Designing a nanobody against a Streptomyces MDMPI C-terminal domain-containing protein

Our target is an MDMPI C-terminal domain-containing protein from Streptomyces, possibly just one domain of it. Our binder is a nanobody of 121 residues.

Target sequence: MHRYDAEAARGGTPSPIAPDFAVDGIDELLRGFHARSRSRLRSEEPRVLRVRAVDAGPDAVWTVRLSAEPPVTVRTAEGPAEAELSGPADRLYLALWNRTEVPRVTGDASLAALWRERAGI

Starting nanobody: QVQLVESGGGLVQAGGSLRLSCAASGFTFGIVAMRWYRQAPGKEREWVAAIFVGDGATYYADSVKGRFTISRDNAKNTVYLQMNSLKPEDTAVYYCNVNAWINEENSRRYWGQGTQVTVSA

The two are predicted to dock like this:
């Protein structure tokens, strides 16, 4: 987010964020920021959300356990999920910061709406 | 194909106990949340308890905390709800649930047939 905004502020079309860099940003957002008590991302009943960067290899996938507690995120594609937020890593990164629309939402759309409403930084 | 079969409901006096079972099949018993819901006559179905069957983490609605215990037996693909100190307000049909994204086209909420619990004053 910050680097993308800084590049845009220099008065040009932003450079694409490298997939590895975007994946690191997604990981820090999901497993760092949203794992803390400051995150507002909560679901009274437990829910399972998957996040997948489709252009960054098979390991660029996160499974987010939502509950009344801070989310717990594991880097895995295993098991069922109720919804998936997916797309190219750079676009997905911006979408998870609520700067753009999520490139693709599959499954229960209410989880994408929950993200939009509660995952603001 | 996902199947959920509840059992163990019945009639019990207030202050009594019941143990519900939910036998599950047709999905990988891993990083998934299995849930109990209940529906009283004239009311919406409400969430009661959940368990992440992989690590055993449990969650409860406020109305049942301290009285109900959800547990699992992964060898039997079965989830249990031990209900103690039952009150007339606990009278409902109890449903077992898993929400699963089986493939890109099918994000499904799977329910059992339900089991009636009746708590007499």
């Amino acid at each position: 987010m910050h680097r993308y905004d800084a590049e845009a502020a220099r008065g040009g079309t932003p450079s694409p964020i490298a997939p590895d860099f975007a994946v690191d940003g997604i990981d820090e957002l999901l497993r760092g920021f949203h794992a803390r008590s400051r995150s507002r991302l909560r679901s009274e009943e437990p829910r399972v959300l998957r996040v997948r960067a489709v252009d960054a290899g098979p390991d660029a996938v996160w499974t987010v356990r939502l509950s009344a507690e801070p989310p717990v995120t594991v880097r895995t594609a295993e098991g069922p999920a109720e919804a998936e937020l997916s797309g190219p890593a750079d676009r997905l990164y911006l979408a998870l910061w609520n700067r753009t629309e999520v490139p693709r939402v599959t499954g229960d759309a209410s989880l994408a709406a929950l993200w939009r409403e509660r995952a603001g930084i | 194909q996902v199947q959920l079969v509840e059992s163990g409901g019945g009639l019990v006096q207030a202050g009594g106990s019941l143990r519900l079972s939910c036998a599950a099949s047709g999905f990988t018993f891993g990083i998934v949340a299995m849930r109990w819901y209940r529906q009283a006559p004239g009311k919406e179905r409400e969430w009661v308890a959940a368990i992440f069957v992989g690590d055993g983490a449990t969650y409860y609605a406020d109305s049942v905390k301290g009285r109900f215990t959800i547990s699992r037996d992964n060898a039997k693909n079965t989830v249990y709800l031990q209900m103690n100190s039952l009150k007339p307000e606990d009278t409902a049909v109890y449903y077992c649930n898993v929400n699963a994204w089986i493939n890109e086209e099918n994000s499904r909420r799977y329910w059992g047939q339900g089991t009636q619990v009746t708590v007499s004053a």

The site combines two stretches of the target. One runs from loop residues Glu44, Glu45 and Pro46 into strand residues Arg47 and Val48, with Arg65 and Ser67 nearby. The other is the loop from Glu78 to Glu82. Numbering is sequential along each chain and follows no antibody scheme.

The structures and every verdict on binding come from computation, not experiment. Each round makes substitutions in the running best, initially the starting nanobody, and is compared with it.

Round 1. We begin with I31E and F52N, and the predicted effect is negative. The binder's Phe52, in CDR2, rests against the target's Pro46, Val48 and Arg65, while Ile31, in CDR1, only grazes Thr63 and the Glu78 to Pro80 stretch. The variant has no reliable pose. Losing the aromatic ring is a plausible cause, but we cannot separate the two substitutions.

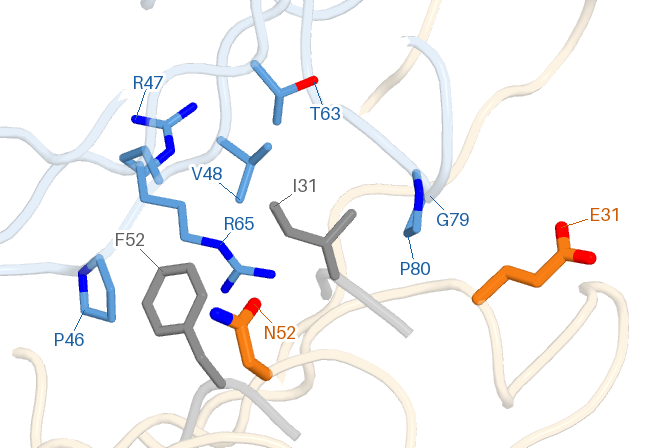
F52N and I31E near target Pro46, Val48, Arg65 and Pro80, with old side chains gray, new ones orange and target residues blue. Throughout, dashed lines are the polar contacts of just the one model drawn; the text follows the consensus of the predictions, so the two can differ.

Round 2. R35I ranks far lower. The binder's Arg35, in CDR1, hydrogen-bonds to the backbone of the target's Pro46 and forms a salt bridge with Glu82. Isoleucine can do neither, and the variant cannot be placed with confidence. Those bonds seem to outweigh any repulsion from the target's nearby Arg47.

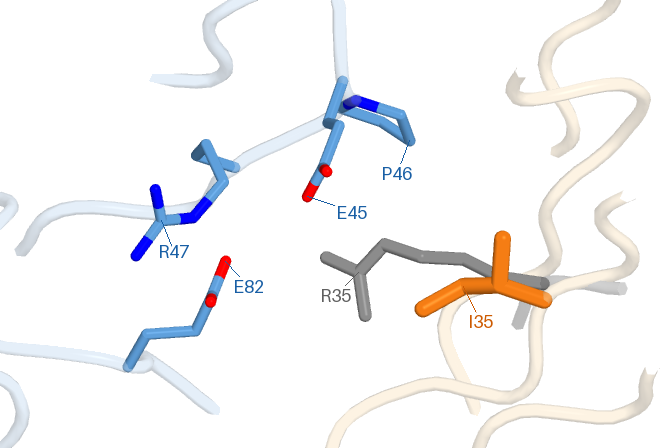
R35I beside target Glu45, Pro46, Arg47 and Glu82.

Round 3. With Y59R and N99Y, the modelled interface deteriorates sharply. The binder's Tyr59, in CDR2, lies against the target's Pro46 and Ser67, and Asn99, in CDR3, touches and hydrogen-bonds to Glu82. One substitution trades a ring for a positive charge, and the other adds bulk. No dependable pose emerges, and either could be responsible.

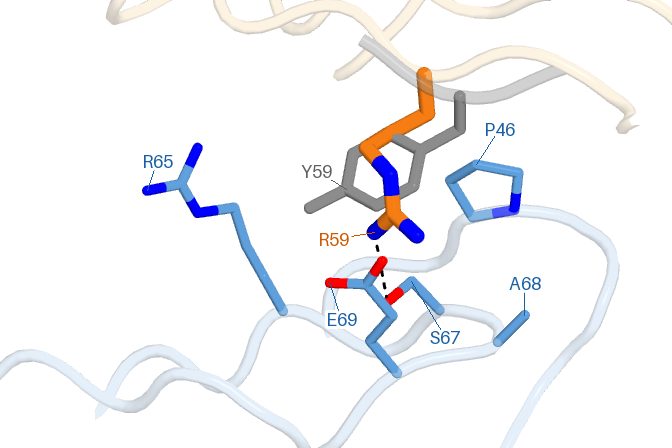
Y59R with target Pro46, Arg65, Ser67, Ala68 and Glu69.

Round 4. F52D is predicted to weaken binding greatly. We might expect aspartate to pair with the target's Arg65, but no convincing complex forms. This substitution comes alone, so we can infer that position 52 needs what phenylalanine offers: a broad nonpolar face to cover Pro46 and Val48.

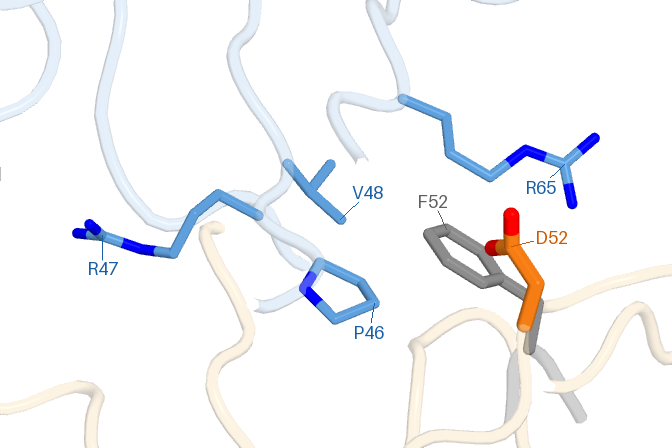
F52D laid onto the earlier design's pose, with target Pro46, Arg47, Val48 and Arg65.

Round 5. Next come A50G and F52S, and predicted binding is reduced. In the binder's CDR2, Ala50 and Phe52 both sit against the target's Pro46. Shrinking them probably leaves that proline poorly covered, although the pose is too uncertain to show it and we cannot tell what each contributes.

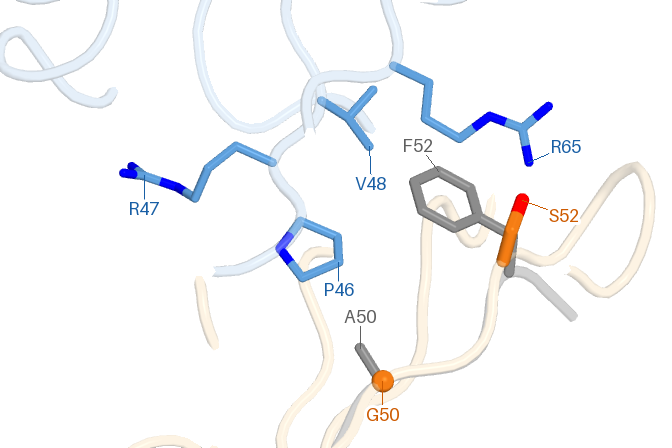
F52S and A50G laid onto the earlier design's pose, near target Pro46, Arg47, Val48 and Arg65.

Round 6. For A100I, the predicted effect is strongly negative. The binder's Ala100, in CDR3, meets the target's Pro80 with only a methyl group for a side chain. Isoleucine is nonpolar too, yet it yields no trustworthy pose, perhaps because there is too little room.

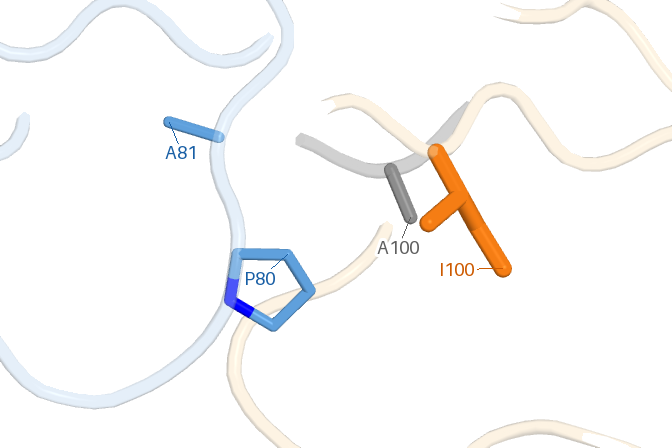
A100I next to target Pro80 and Ala81.

Round 7. R35E ranks much lower, with no settled pose. Glutamate might attract the target's Arg47, but it would face the like charge of Glu82 and could not donate arginine's hydrogen bond to Pro46. Together with round 2, this suggests that the binder needs a positive hydrogen-bond donor here.

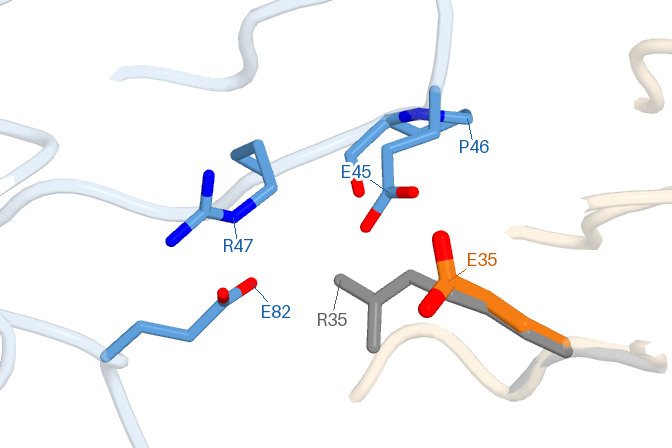
R35E laid onto the earlier design's pose, among target Glu45, Pro46, Arg47 and Glu82.

Round 8. A100L is predicted to weaken binding. Leucine branches farther from the backbone than isoleucine does, and the drop is smaller than in round 6. Still, alanine's contact with the target's Pro80 gives way to an uncertain pose, which again points to limited space.

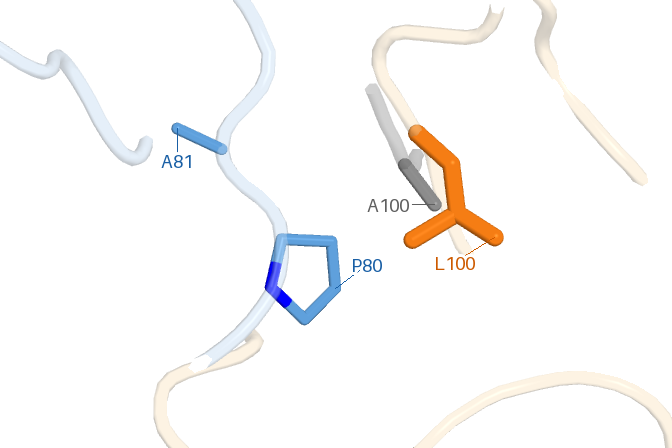
A100L beside target Pro80 and Ala81.

Round 9. When we combine T28V and A100V, the modelled interface deteriorates. The binder's Thr28, in CDR1, merely brushes the target's Pro80, the residue on which Ala100 rests. The variant finds no reliable placement. Crowding by valine at 100 would fit the earlier results, but T28V may share the blame.

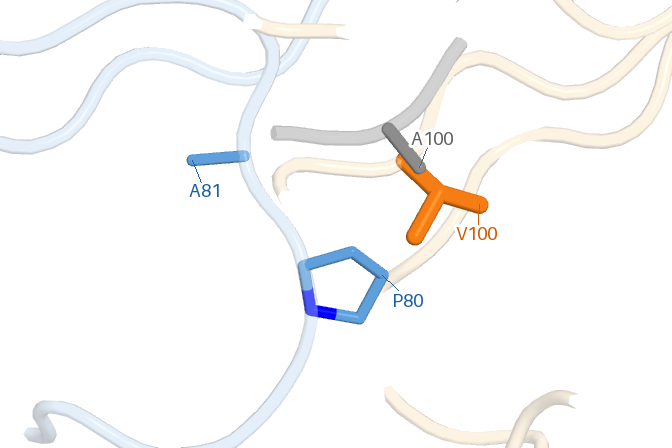
A100V with target Pro80 and Ala81.

Round 10. I31T with Y59G ranks lower, and its pose is unresolved. Threonine alters only the binder's glancing contacts around the target's Gly79, whereas glycine removes the whole ring that covers Pro46 and Ser67. That makes Y59G the likelier cause, though it is not tested alone.

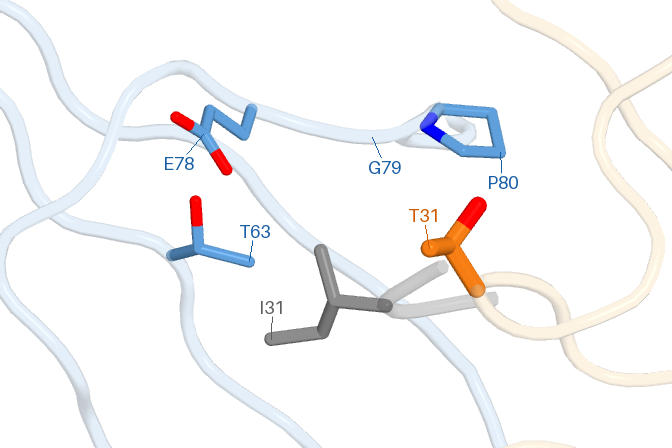
I31T near target Thr63, Glu78, Gly79 and Pro80.

Round 11. With I31H and F52Q, predicted binding is greatly reduced. Histidine replaces a side chain that hardly reaches the target, and glutamine puts a polar amide where the binder's Phe52 covers Pro46 and Val48. No credible pose results. I31H may contribute, but every polar replacement at 52 so far accompanies a loss. The starting nanobody is still the running best.

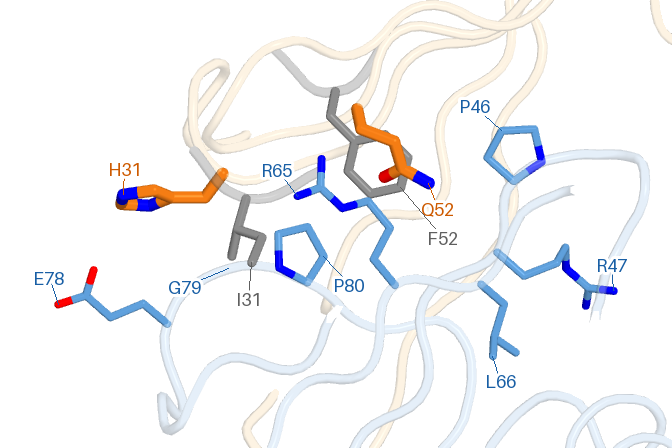
F52Q and I31H laid onto the earlier design's pose, near target Pro46, Arg65, Gly79 and Pro80.

Round 12. N99F is predicted to strengthen binding, and it joins the running best. The binder gives up Asn99's hydrogen bond to the target's Glu82, but Phe99 stays against that residue and also reaches Asp108. Elsewhere, the binder's Phe52 gains contact with Arg47, and Trp101 leaves Glu84. Broader packing seems to be worth more here than the hydrogen bond. Bulk at 99 is therefore unlikely to explain round 3, leaving Y59R or tyrosine's hydroxyl as suspects.

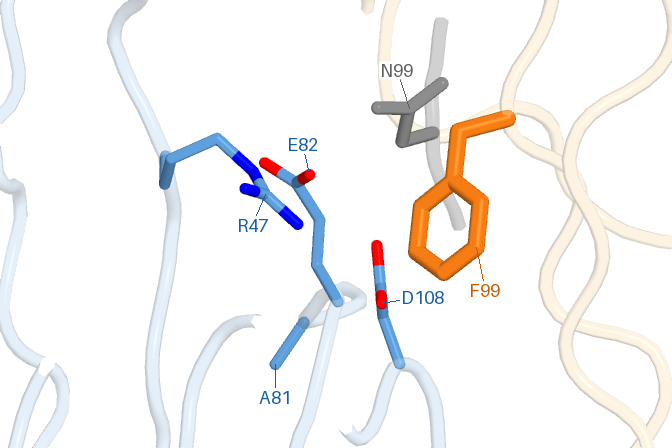
N99F among target Arg47, Ala81, Glu82 and Asp108.

Round 13. For S107G the predicted effect is positive, so we carry it forward with N99F. In the running best, the binder's Ser107, in CDR3, touches the target's Gly107. The new glycine makes no lasting contact at all, so contacts do not explain the gain. It may let CDR3 adopt a more comfortable shape.

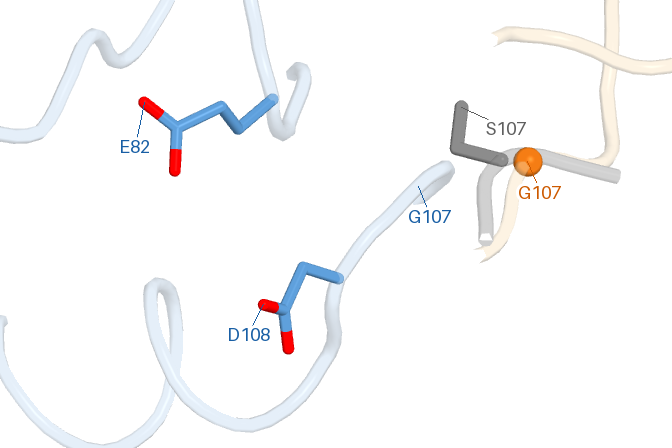
S107G near target Glu82, Gly107 and Asp108.

Round 14. With I31L and W101Y, the modelled interface improves, and both enter the running best. Where the binder's Ile31 skims the target's Gly79 and Pro80, Leu31 settles against Gly79. In CDR3, Tyr101 keeps Trp101's hydrogen bond to the Ala81 backbone but trades contacts with Ala83, Thr106 and Gly107 for Pro80. The binder's Glu105 also loses a salt bridge to the target's Arg104. A closer fit around Gly79 and Pro80 may compensate, but neither substitution can take the credit alone.

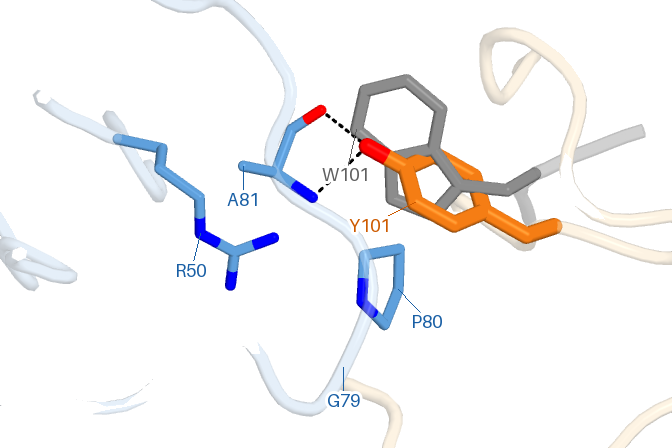
W101Y, with the old binder laid onto the new pose, near target Arg50, Gly79, Pro80 and Ala81.

Round 15. D55Y with Y59I ranks far lower, and we keep neither. In the running best, the binder's Asp55, in CDR2, forms a salt bridge with the target's Arg65. Tyr59 hydrogen-bonds to that same arginine and lies against it, Pro46 and Ser67. The substitutions remove both polar partners of Arg65, which may be why no reliable pose remains, though their separate effects are unknown.

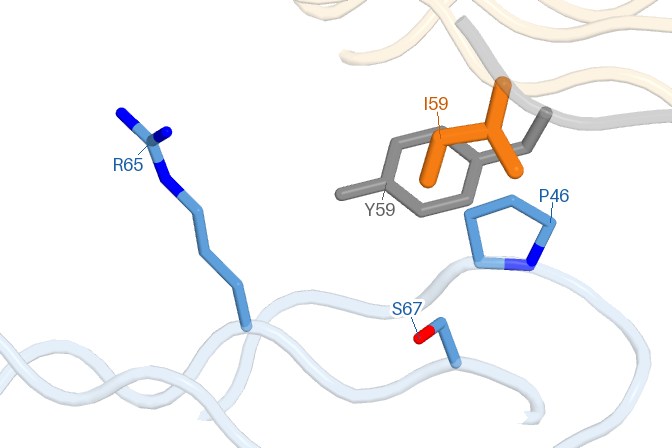
Y59I beside target Pro46, Arg65 and Ser67.

The best design overall comes from round 14 and carries I31L, N99F, W101Y and S107G. It ranks far higher than the start, and its interface is predicted with confidence.

Final nanobody: QVQLVESGGGLVQAGGSLRLSCAASGFTFGLVAMRWYRQAPGKEREWVAAIFVGDGATYYADSVKGRFTISRDNAKNTVYLQMNSLKPEDTAVYYCNVFAYINEENGRRYWGQGTQVTVSA

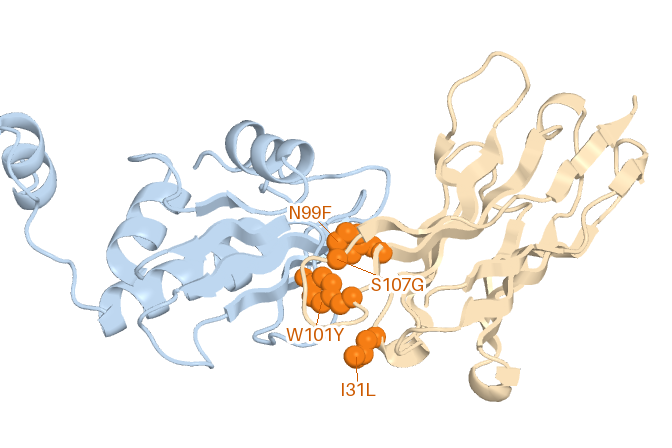
The final complex, with the target pale blue, the binder pale orange and side chains that differ from the start as orange spheres.

So what does this target want? The predictions favor a nonpolar and aromatic cradle for its Pro46, built from the binder's Trp47, Ala50, Phe52 and Tyr59. They also favor matched polar partners. The binder's Arg35 bridges the target's Glu45 and Glu82 and bonds to the Pro46 backbone, so it is the charge with the clearest support. In the final model, the binder's Arg109 pairs with the same glutamates, Tyr37 hydrogen-bonds to Glu45, and Asp55 and Tyr59 hold Arg65.

Along the target's Gly79 to Glu82 loop, the predictions favor close packing by the binder's Leu31, Val32, Phe99 and Tyr101, with a hydrogen bond to the Ala81 backbone. Position 100 does best as a small alanine, and 107 as glycine. They argue against losing the arginine at 35, making 52 polar or enlarging 100. Less certainly, since it is never changed alone, they argue against replacing Tyr59.